Mutating a minibinder against a flavodoxin-like domain

A loop methionine stands out at this site on a flavodoxin-like domain-containing protein from Thermotogota, with two helices of the starting 86-residue minibinder closing around it. All structures here are computed, and every verdict on binding comes from a prediction about the interface rather than a measurement.

Target sequence: MKTCILYAGKYGTTEHIAKMIQSKLGNDAVLINLTDQKKPDISAAERVVIGSGVYMGKARKEVRHFCKTRASELSSKRTALYLCCMENVEAEVEKYFQKAFPEAVLSKAIVHRRFPGALVRSQKEGWMTRAMFERMRQTNAERKEPVEQWVAAFVETITR

Starting design: GISFLKYVRYVLIIAVEYMPPGEADEIAKKFMKFDLLNPTIELGETIKKVMEFILSEVKLDEEDQELFQDVYEEFKKDFEEFKKSQ

Co-folded model of the target and the binder:
Amino acid sequence: MKTCILYAGKYGTTEHIAKMIQSKLGNDAVLINLTDQKKPDISAAERVVIGSGVYMGKARKEVRHFCKTRASELSSKRTALYLCCMENVEAEVEKYFQKAFPEAVLSKAIVHRRFPGALVRSQKEGWMTRAMFERMRQTNAERKEPVEQWVAAFVETITR
Amino acid sequence: GISFLKYVRYVLIIAVEYMPPGEADEIAKKFMKFDLLNPTIELGETIKKVMEFILSEVKLDEEDQELFQDVYEEFKKDFEEFKKSQ
Repeated sequence: MKTCILYAGKYGTTEHIAKMIQSKLGNDAVLINLTDQKKPDISAAERVVIGSGVYMGKARKEVRHFCKTRASELSSKRTALYLCCMENVEAEVEKYFQKAFPEAVLSKAIVHRRFPGALVRSQKEGWMTRAMFERMRQTNAERKEPVEQWVAAFVETITR
Repeated sequence: GISFLKYVRYVLIIAVEYMPPGEADEIAKKFMKFDLLNPTIELGETIKKVMEFILSEVKLDEEDQELFQDVYEEFKKDFEEFKKSQ
């Protein structure tokens, strides 16, 4: 089944997840970075995976714009969605999905799933900011299951 | 429940991206005394002052300026709601 994996992110985590999905789907899956290709041709794709990082509580504008303007075209395809974010409280994550994707896209998607996001990683961070980020990471406990297992489950769902 | 943790996180992310490490550390120091899981009026006022400083004194790119302005308005709404619940 021909698949397009469309994504946008700031810190590389969203792309990493897209590459893992592509690896599990095989040669029929093409990666498209919406930052580089804002108007991709998806006419040949039967399945479309759309992923975004979340920055300041919002999905990337490239993903939001694509989904808004191409919602009708997406309705004829098998769609699956993901967000990469630090937020892990289900009710709050669901709000992120509702803000990121038009109702027509979100309600028709086979599945939508959150994956872990990345904190800002800079070699220039001062020791105080690093200490605060670590304190906040510990405060906002993260589920410890391997991301690969979560991606495998996501791919299994979309290939049924 | 109203949580302020995410707003402290957003402030620190902006500080790391746009400010020298020493200045970002001064921002981080303002939050060290607080229990971030337990919102207080003092924590809320500290977040507000830092957000206002960033919006007025730090040159953000156009996209980040728009995003952070939205965050600031969302925070003000949450902070007012928190104060009414006290």

That methionine is Met56. The binder also covers a target helix bearing Met128, Met132, Phe133 and Met136. Below, mutated residues are the binder's, and the residues they touch are the target's.

Round 1 changes aspartate 25 to tyrosine, phenylalanine 31 to tyrosine, glutamate 63 to leucine and aspartate 70 to arginine. Asp25 hydrogen-bonds to the Met128 and Thr129 backbone, Asp70 pairs with Lys58, and the others hardly reach the target. Predicted affinity is far lower, and no reliable pose emerges. Lost hydrogen bonds or repulsion from Lys58 could be responsible.

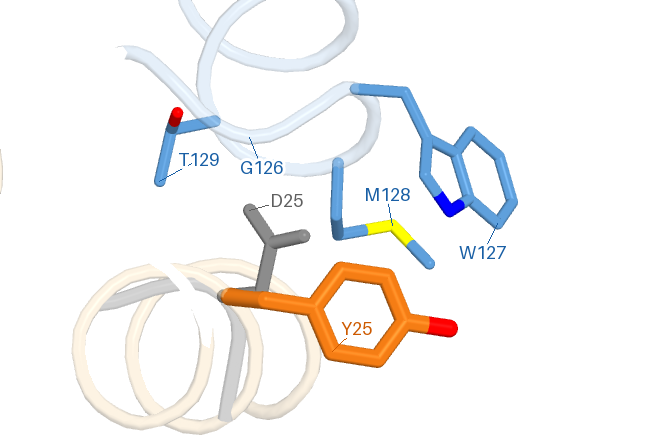
Aspartate 25 to tyrosine, overlaid on the earlier pose near Gly126 to Thr129, with the old side chain gray, the new orange and the target blue. Only one of the repeated predictions is pictured each time, with dashes for its possible hydrogen bonds; a bond that most other predictions lack is treated as absent in the text.

Round 2 changes glutamate 17 to proline, proline 21 to alanine, aspartate 35 to glycine and glutamate 63 to aspartate. Glu17 bonds to Lys10, Tyr11 and Tyr55, Pro21 rests on Lys124, and the others are peripheral. Predicted affinity barely moves. Positions 17 and 21 lose their contacts, perhaps offset by a salt bridge from Asp63 to Lys61.

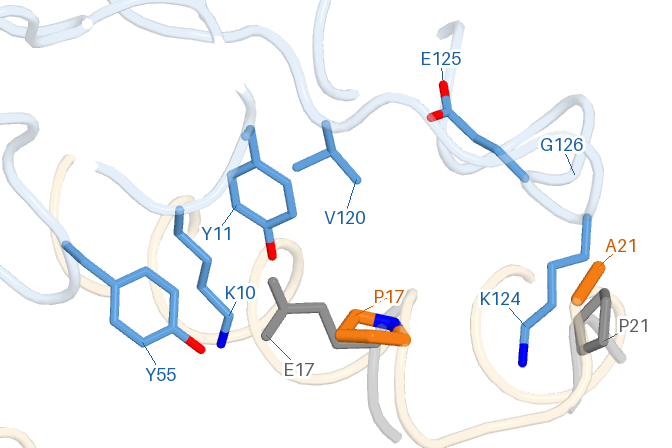
Glutamate 17 to proline and proline 21 to alanine, near Lys10, Tyr11, Tyr55 and Lys124.

Round 3 takes glutamate 17 to glutamine, at the same polar cluster, and phenylalanine 68 to tyrosine, at the fringe of Met56. The variant is a comparable predicted binder. Gln17 keeps both tyrosine hydrogen bonds without the Lys10 salt bridge, suggesting that the charge is dispensable.

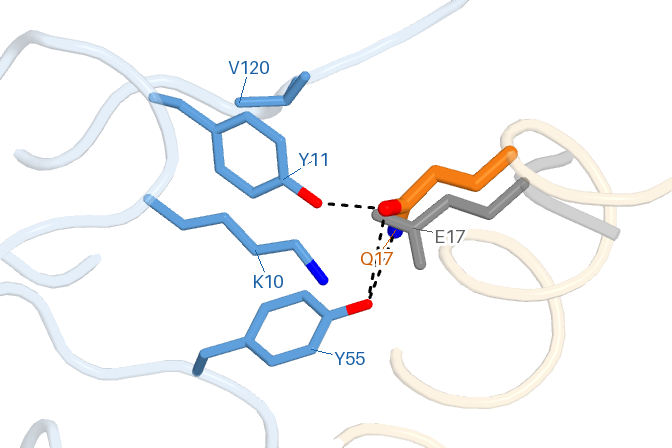
Glutamate 17 to glutamine beside Lys10, Tyr11 and Tyr55.

In round 4, tyrosine 10 to arginine alters a Met56 contact, and aspartate 25 to glutamine alters the backbone-binding residue. Expected binding is about the same. Arg10 retains Met56 and adds a hydrogen bond to Tyr96, while Gln25 bonds to the Trp127 and Met128 backbone, apparently preserving aspartate's role.

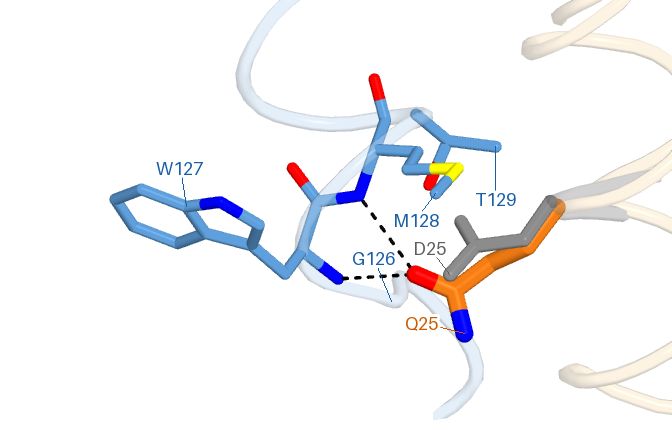
Aspartate 25 to glutamine beside Trp127, Met128 and Thr129.

Round 5 combines leucine 67 to serine with aspartate 70 to arginine. Leu67 lies against Tyr55, Met56 and Lys58, the partner of Asp70. The pair is predicted to destabilize the complex severely, leaving its geometry uncertain. Both Arg70 variants fare this way, which suggests charge repulsion, though losing leucine's nonpolar surface may also matter.

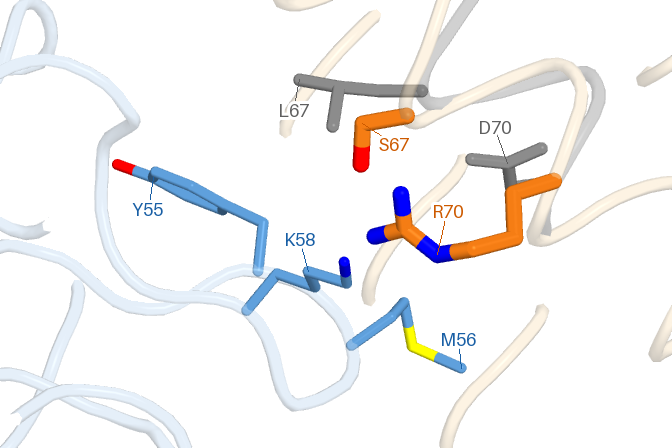
Leucine 67 to serine and aspartate 70 to arginine, near Tyr55, Met56 and Lys58.

Round 6 changes valine 16 to isoleucine and aspartate 25 to leucine. Val16 touches Glu125, Thr129 and Phe133, while Asp25 binds the nearby backbone. This is expected to be a weaker binder. Ile16 keeps valine's partners, but Leu25 only leans on Met128. The likely cost is leucine's inability to accept hydrogen bonds from exposed amides at the start of the target helix.

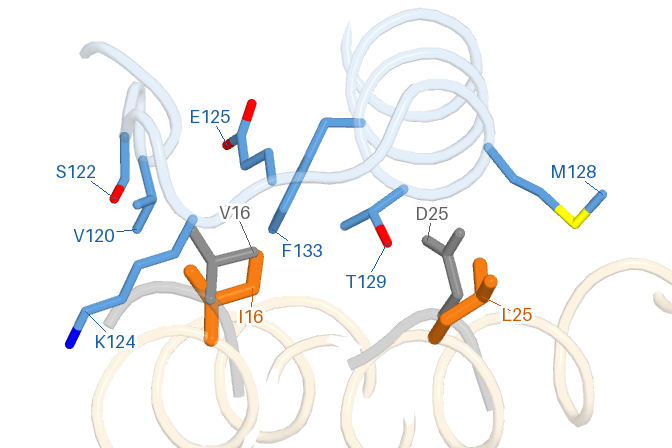
Valine 16 to isoleucine and aspartate 25 to leucine, near Glu125, Met128, Thr129 and Phe133.

Round 7 brings proline 21 to glutamate and valine 71 to tryptophan, replacing contacts with Lys124 and Met56, respectively. Predicted affinity is lower. Glu21 sits by the like-charged Glu125. Trp71 hydrogen-bonds to the Met56 backbone, but its bulk may displace its helix, since the binder's Asp64 and Asp70 lose their salt bridges.

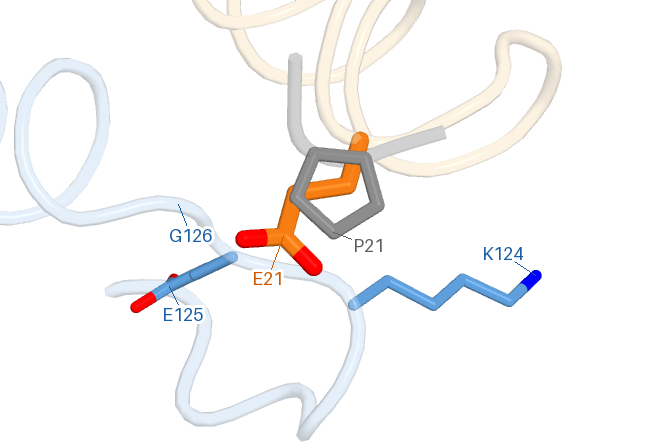
Proline 21 to glutamate beside Lys124, Glu125 and Gly126.

Round 8 changes arginine 9 to phenylalanine, where arginine touches Leu119 and Met136, and glutamate 17 to threonine, in the polar cluster. The prediction is essentially unchanged. Phe9 adds Phe133, while Thr17 scarcely reaches Tyr11, again suggesting that position 17 is permissive.

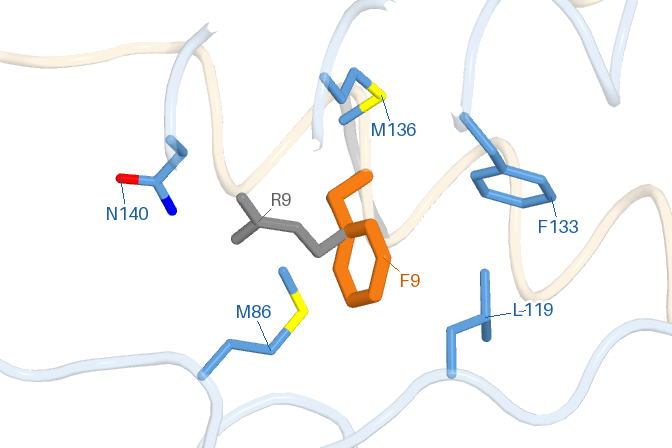
Arginine 9 to phenylalanine among Leu119, Phe133 and Met136.

Round 9 changes leucine 5 to glutamine, tyrosine 10 to arginine, isoleucine 14 to methionine and valine 16 to lysine. Leu5 touches Met136, Tyr10 and Ile14 touch Met56, and Val16 touches Glu125, Thr129 and Phe133. The result is a better predicted binder and becomes the working design. All four positions keep their partners, Arg10 bonds to Tyr96, and Lys16 pairs with Glu125. Polar bonds added to intact packing may explain the gain, but no single mutation can be credited.

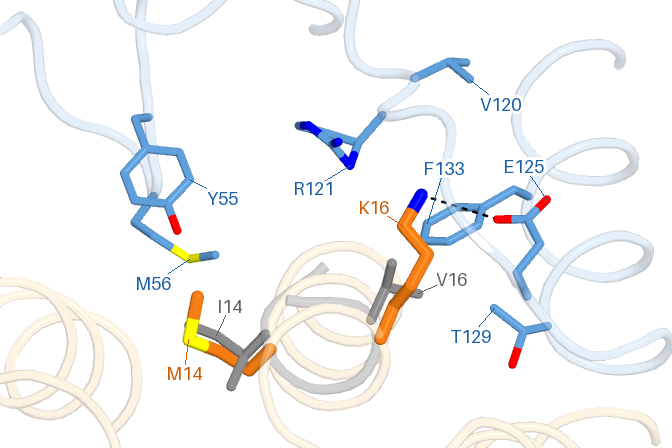
Valine 16 to lysine and isoleucine 14 to methionine, near Met56, Glu125 and Phe133.

Round 10 changes serine 3 to tyrosine and threonine 46 to serine, neither previously in steady contact. The pair is predicted to stabilize the complex and is kept. Tyr3 hydrogen-bonds to Glu87 and packs against Val89, probably helping by widening the interface. Ser46 stays clear of the target.

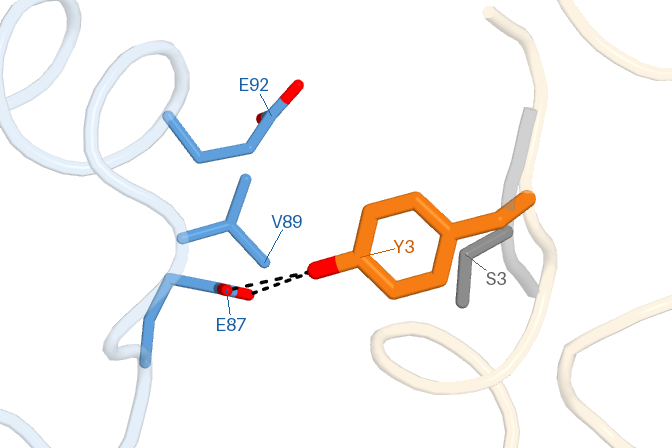
Serine 3 to tyrosine beside Glu87, Val89 and Glu92.

Round 11 tests lysine 16 to tyrosine and leucine 36 to tyrosine, which contact Glu125 and Met136, respectively. A much weaker binder is expected. With no dependable pose, crowding by either ring is only a guess.

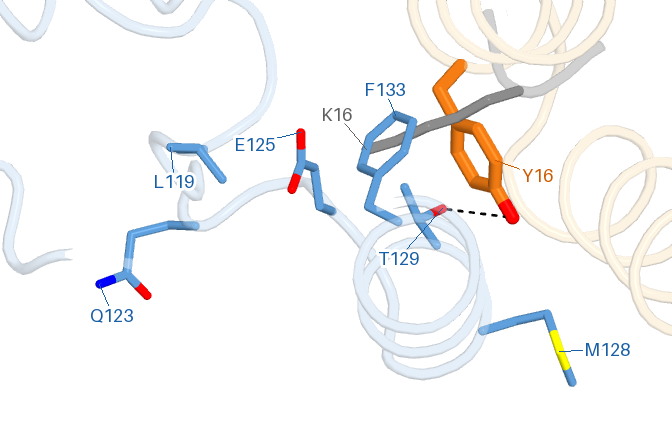
Lysine 16 to tyrosine near Glu125, Thr129 and Phe133.

Round 12 changes glutamine 5 to glutamate, leucine 12 to asparagine, lysine 29 to arginine and methionine 32 to glutamate. Gln5 meets Met136 and Asn140, while the others cover Met128, Met132 and Phe133. Predicted affinity falls sharply, and the binder cannot be placed with confidence. Polar groups at 12 and 32 plausibly suit this greasy surface poorly.

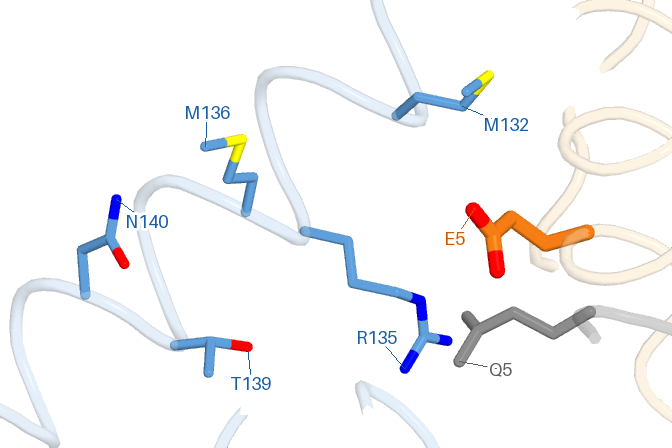
Glutamine 5 to glutamate near Met136, Thr139 and Asn140.

Round 13 changes arginine 9 to phenylalanine and lysine 16 to valine, residues now paired with Glu87 and Glu125, respectively. Predicted affinity holds level. Both replacements touch Phe133, so nonpolar packing may compensate for the lost salt bridges.

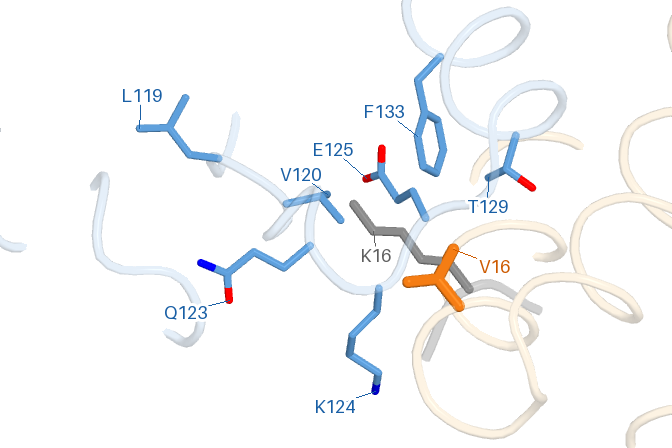
Lysine 16 to valine near Glu125 and Phe133.

Round 14 changes alanine 24 to valine and glycine 44 to leucine. Ala24 grazes Thr129, and Gly44 has no lasting contact. This is expected to be a stronger binder and is carried forward. Val24 packs against Thr129, perhaps filling a gap, while Leu44 may steady its own helix away from the interface.

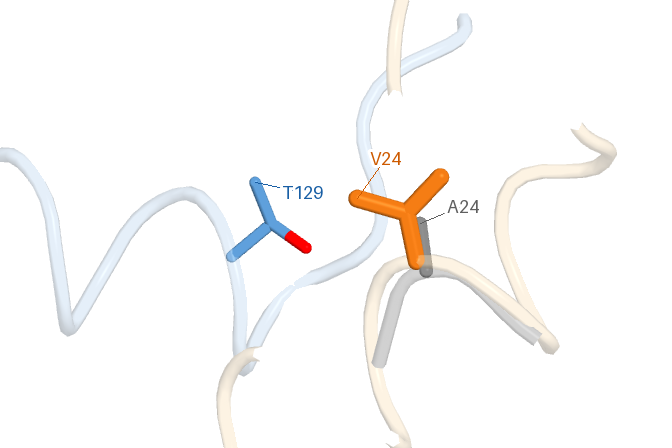
Alanine 24 to valine beside Thr129.

Round 15 changes glutamine 5 to isoleucine, arginine 10 to methionine, glutamate 17 to leucine and leucine 67 to phenylalanine. The first three hydrogen-bond to the Met136 backbone, Tyr96 and Tyr11, respectively, and Leu67 covers Tyr55 and Met56. The variant is a far poorer predicted binder. Those bonds vanish, Met10 leaves the target, and the binder's Tyr3 loses packing, while Phe67 keeps its partners. Given the tolerance at 17, losses nearer the binder's amino terminus seem likelier causes.

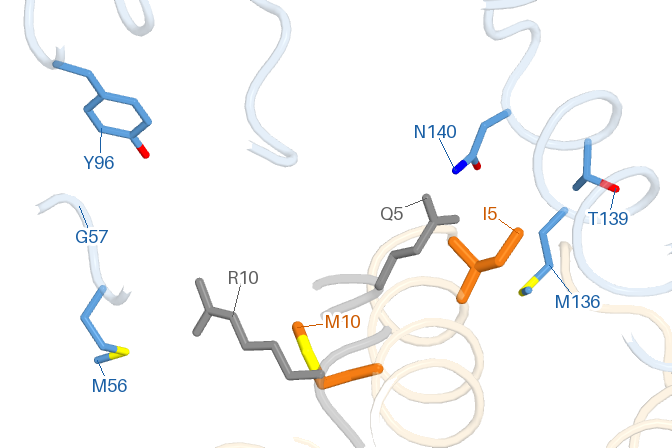
Glutamine 5 to isoleucine and arginine 10 to methionine, near Met56, Tyr96 and Met136.

Round 16 changes tyrosine 3 to histidine, isoleucine 13 to valine, proline 21 to asparagine and phenylalanine 31 to methionine. Tyr3 touches Glu87, Val89 and Glu92; Ile13 touches Met56, Met86 and Phe133; Pro21 meets Lys124; and Phe31 meets Met132. Predicted affinity is much lower. His3 disengages, Val13 trades Met86 for Val120, Asn21 barely makes contact, and Met31 keeps Met132. Losing the tyrosine anchor is a plausible cause, consistent with round 10.

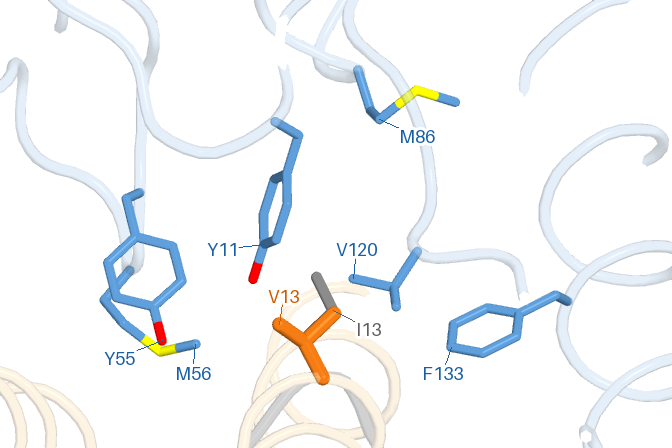
Isoleucine 13 to valine among Met56, Met86, Val120 and Phe133.

Round 17 changes lysine 16 to threonine, at the Glu125 salt bridge, and phenylalanine 53 to lysine, off the interface. Predicted affinity is higher, and both are kept. Thr16 packs against Val120, and Lys53 makes no steady contact. The contacts alone do not explain the gain.

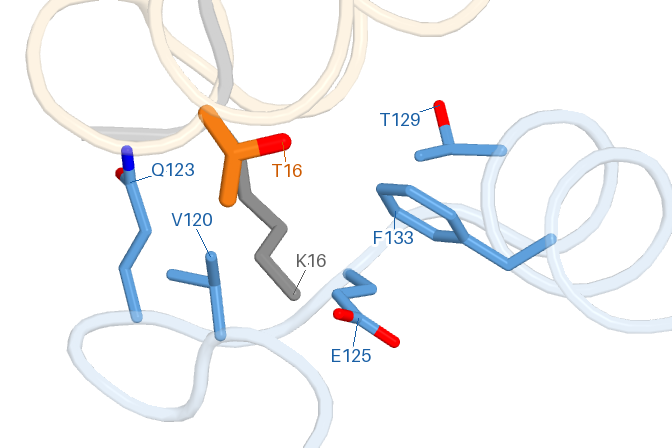
Lysine 16 to threonine near Val120, Glu125 and Phe133.

The best design combines rounds 9, 10, 14 and 17. It is a far better predicted binder than the start, with a confidently modelled interface.

Final design: GIYFQKYVRRVLIMATEYMPPGEVDEIAKKFMKFDLLNPTIELLESIKKVMEKILSEVKLDEEDQELFQDVYEEFKKDFEEFKKSQ

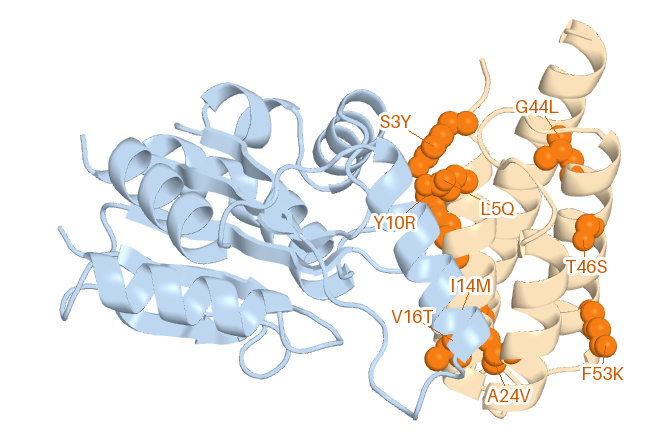
The final complex, with the target pale blue, the binder pale orange and side chains that differ from the start as orange spheres.

The predictions favor nonpolar cover over two target patches: binder positions 13, 14, 67 and 71 around Met56, and 12, 32 and 36 along Met132, Phe133 and Met136. Around these, they favor tyrosine at 3 for Glu87 and Val89, glutamine at 5 for the Met136 backbone, arginine at 10 for Tyr96, valine at 24 for Thr129, a hydrogen-bond acceptor at 25 for the backbone around Met128, and aspartate at 70 for Lys58. Threonine suits position 16, while 9 and 17 appear tolerant.

The models argue against a positive charge facing Lys58, leucine or tyrosine at 25, large rings at 16, 36 or 71, and polar replacements at 12, 32 or 67. Because mutations always came in groups, each of these preferences remains an inference.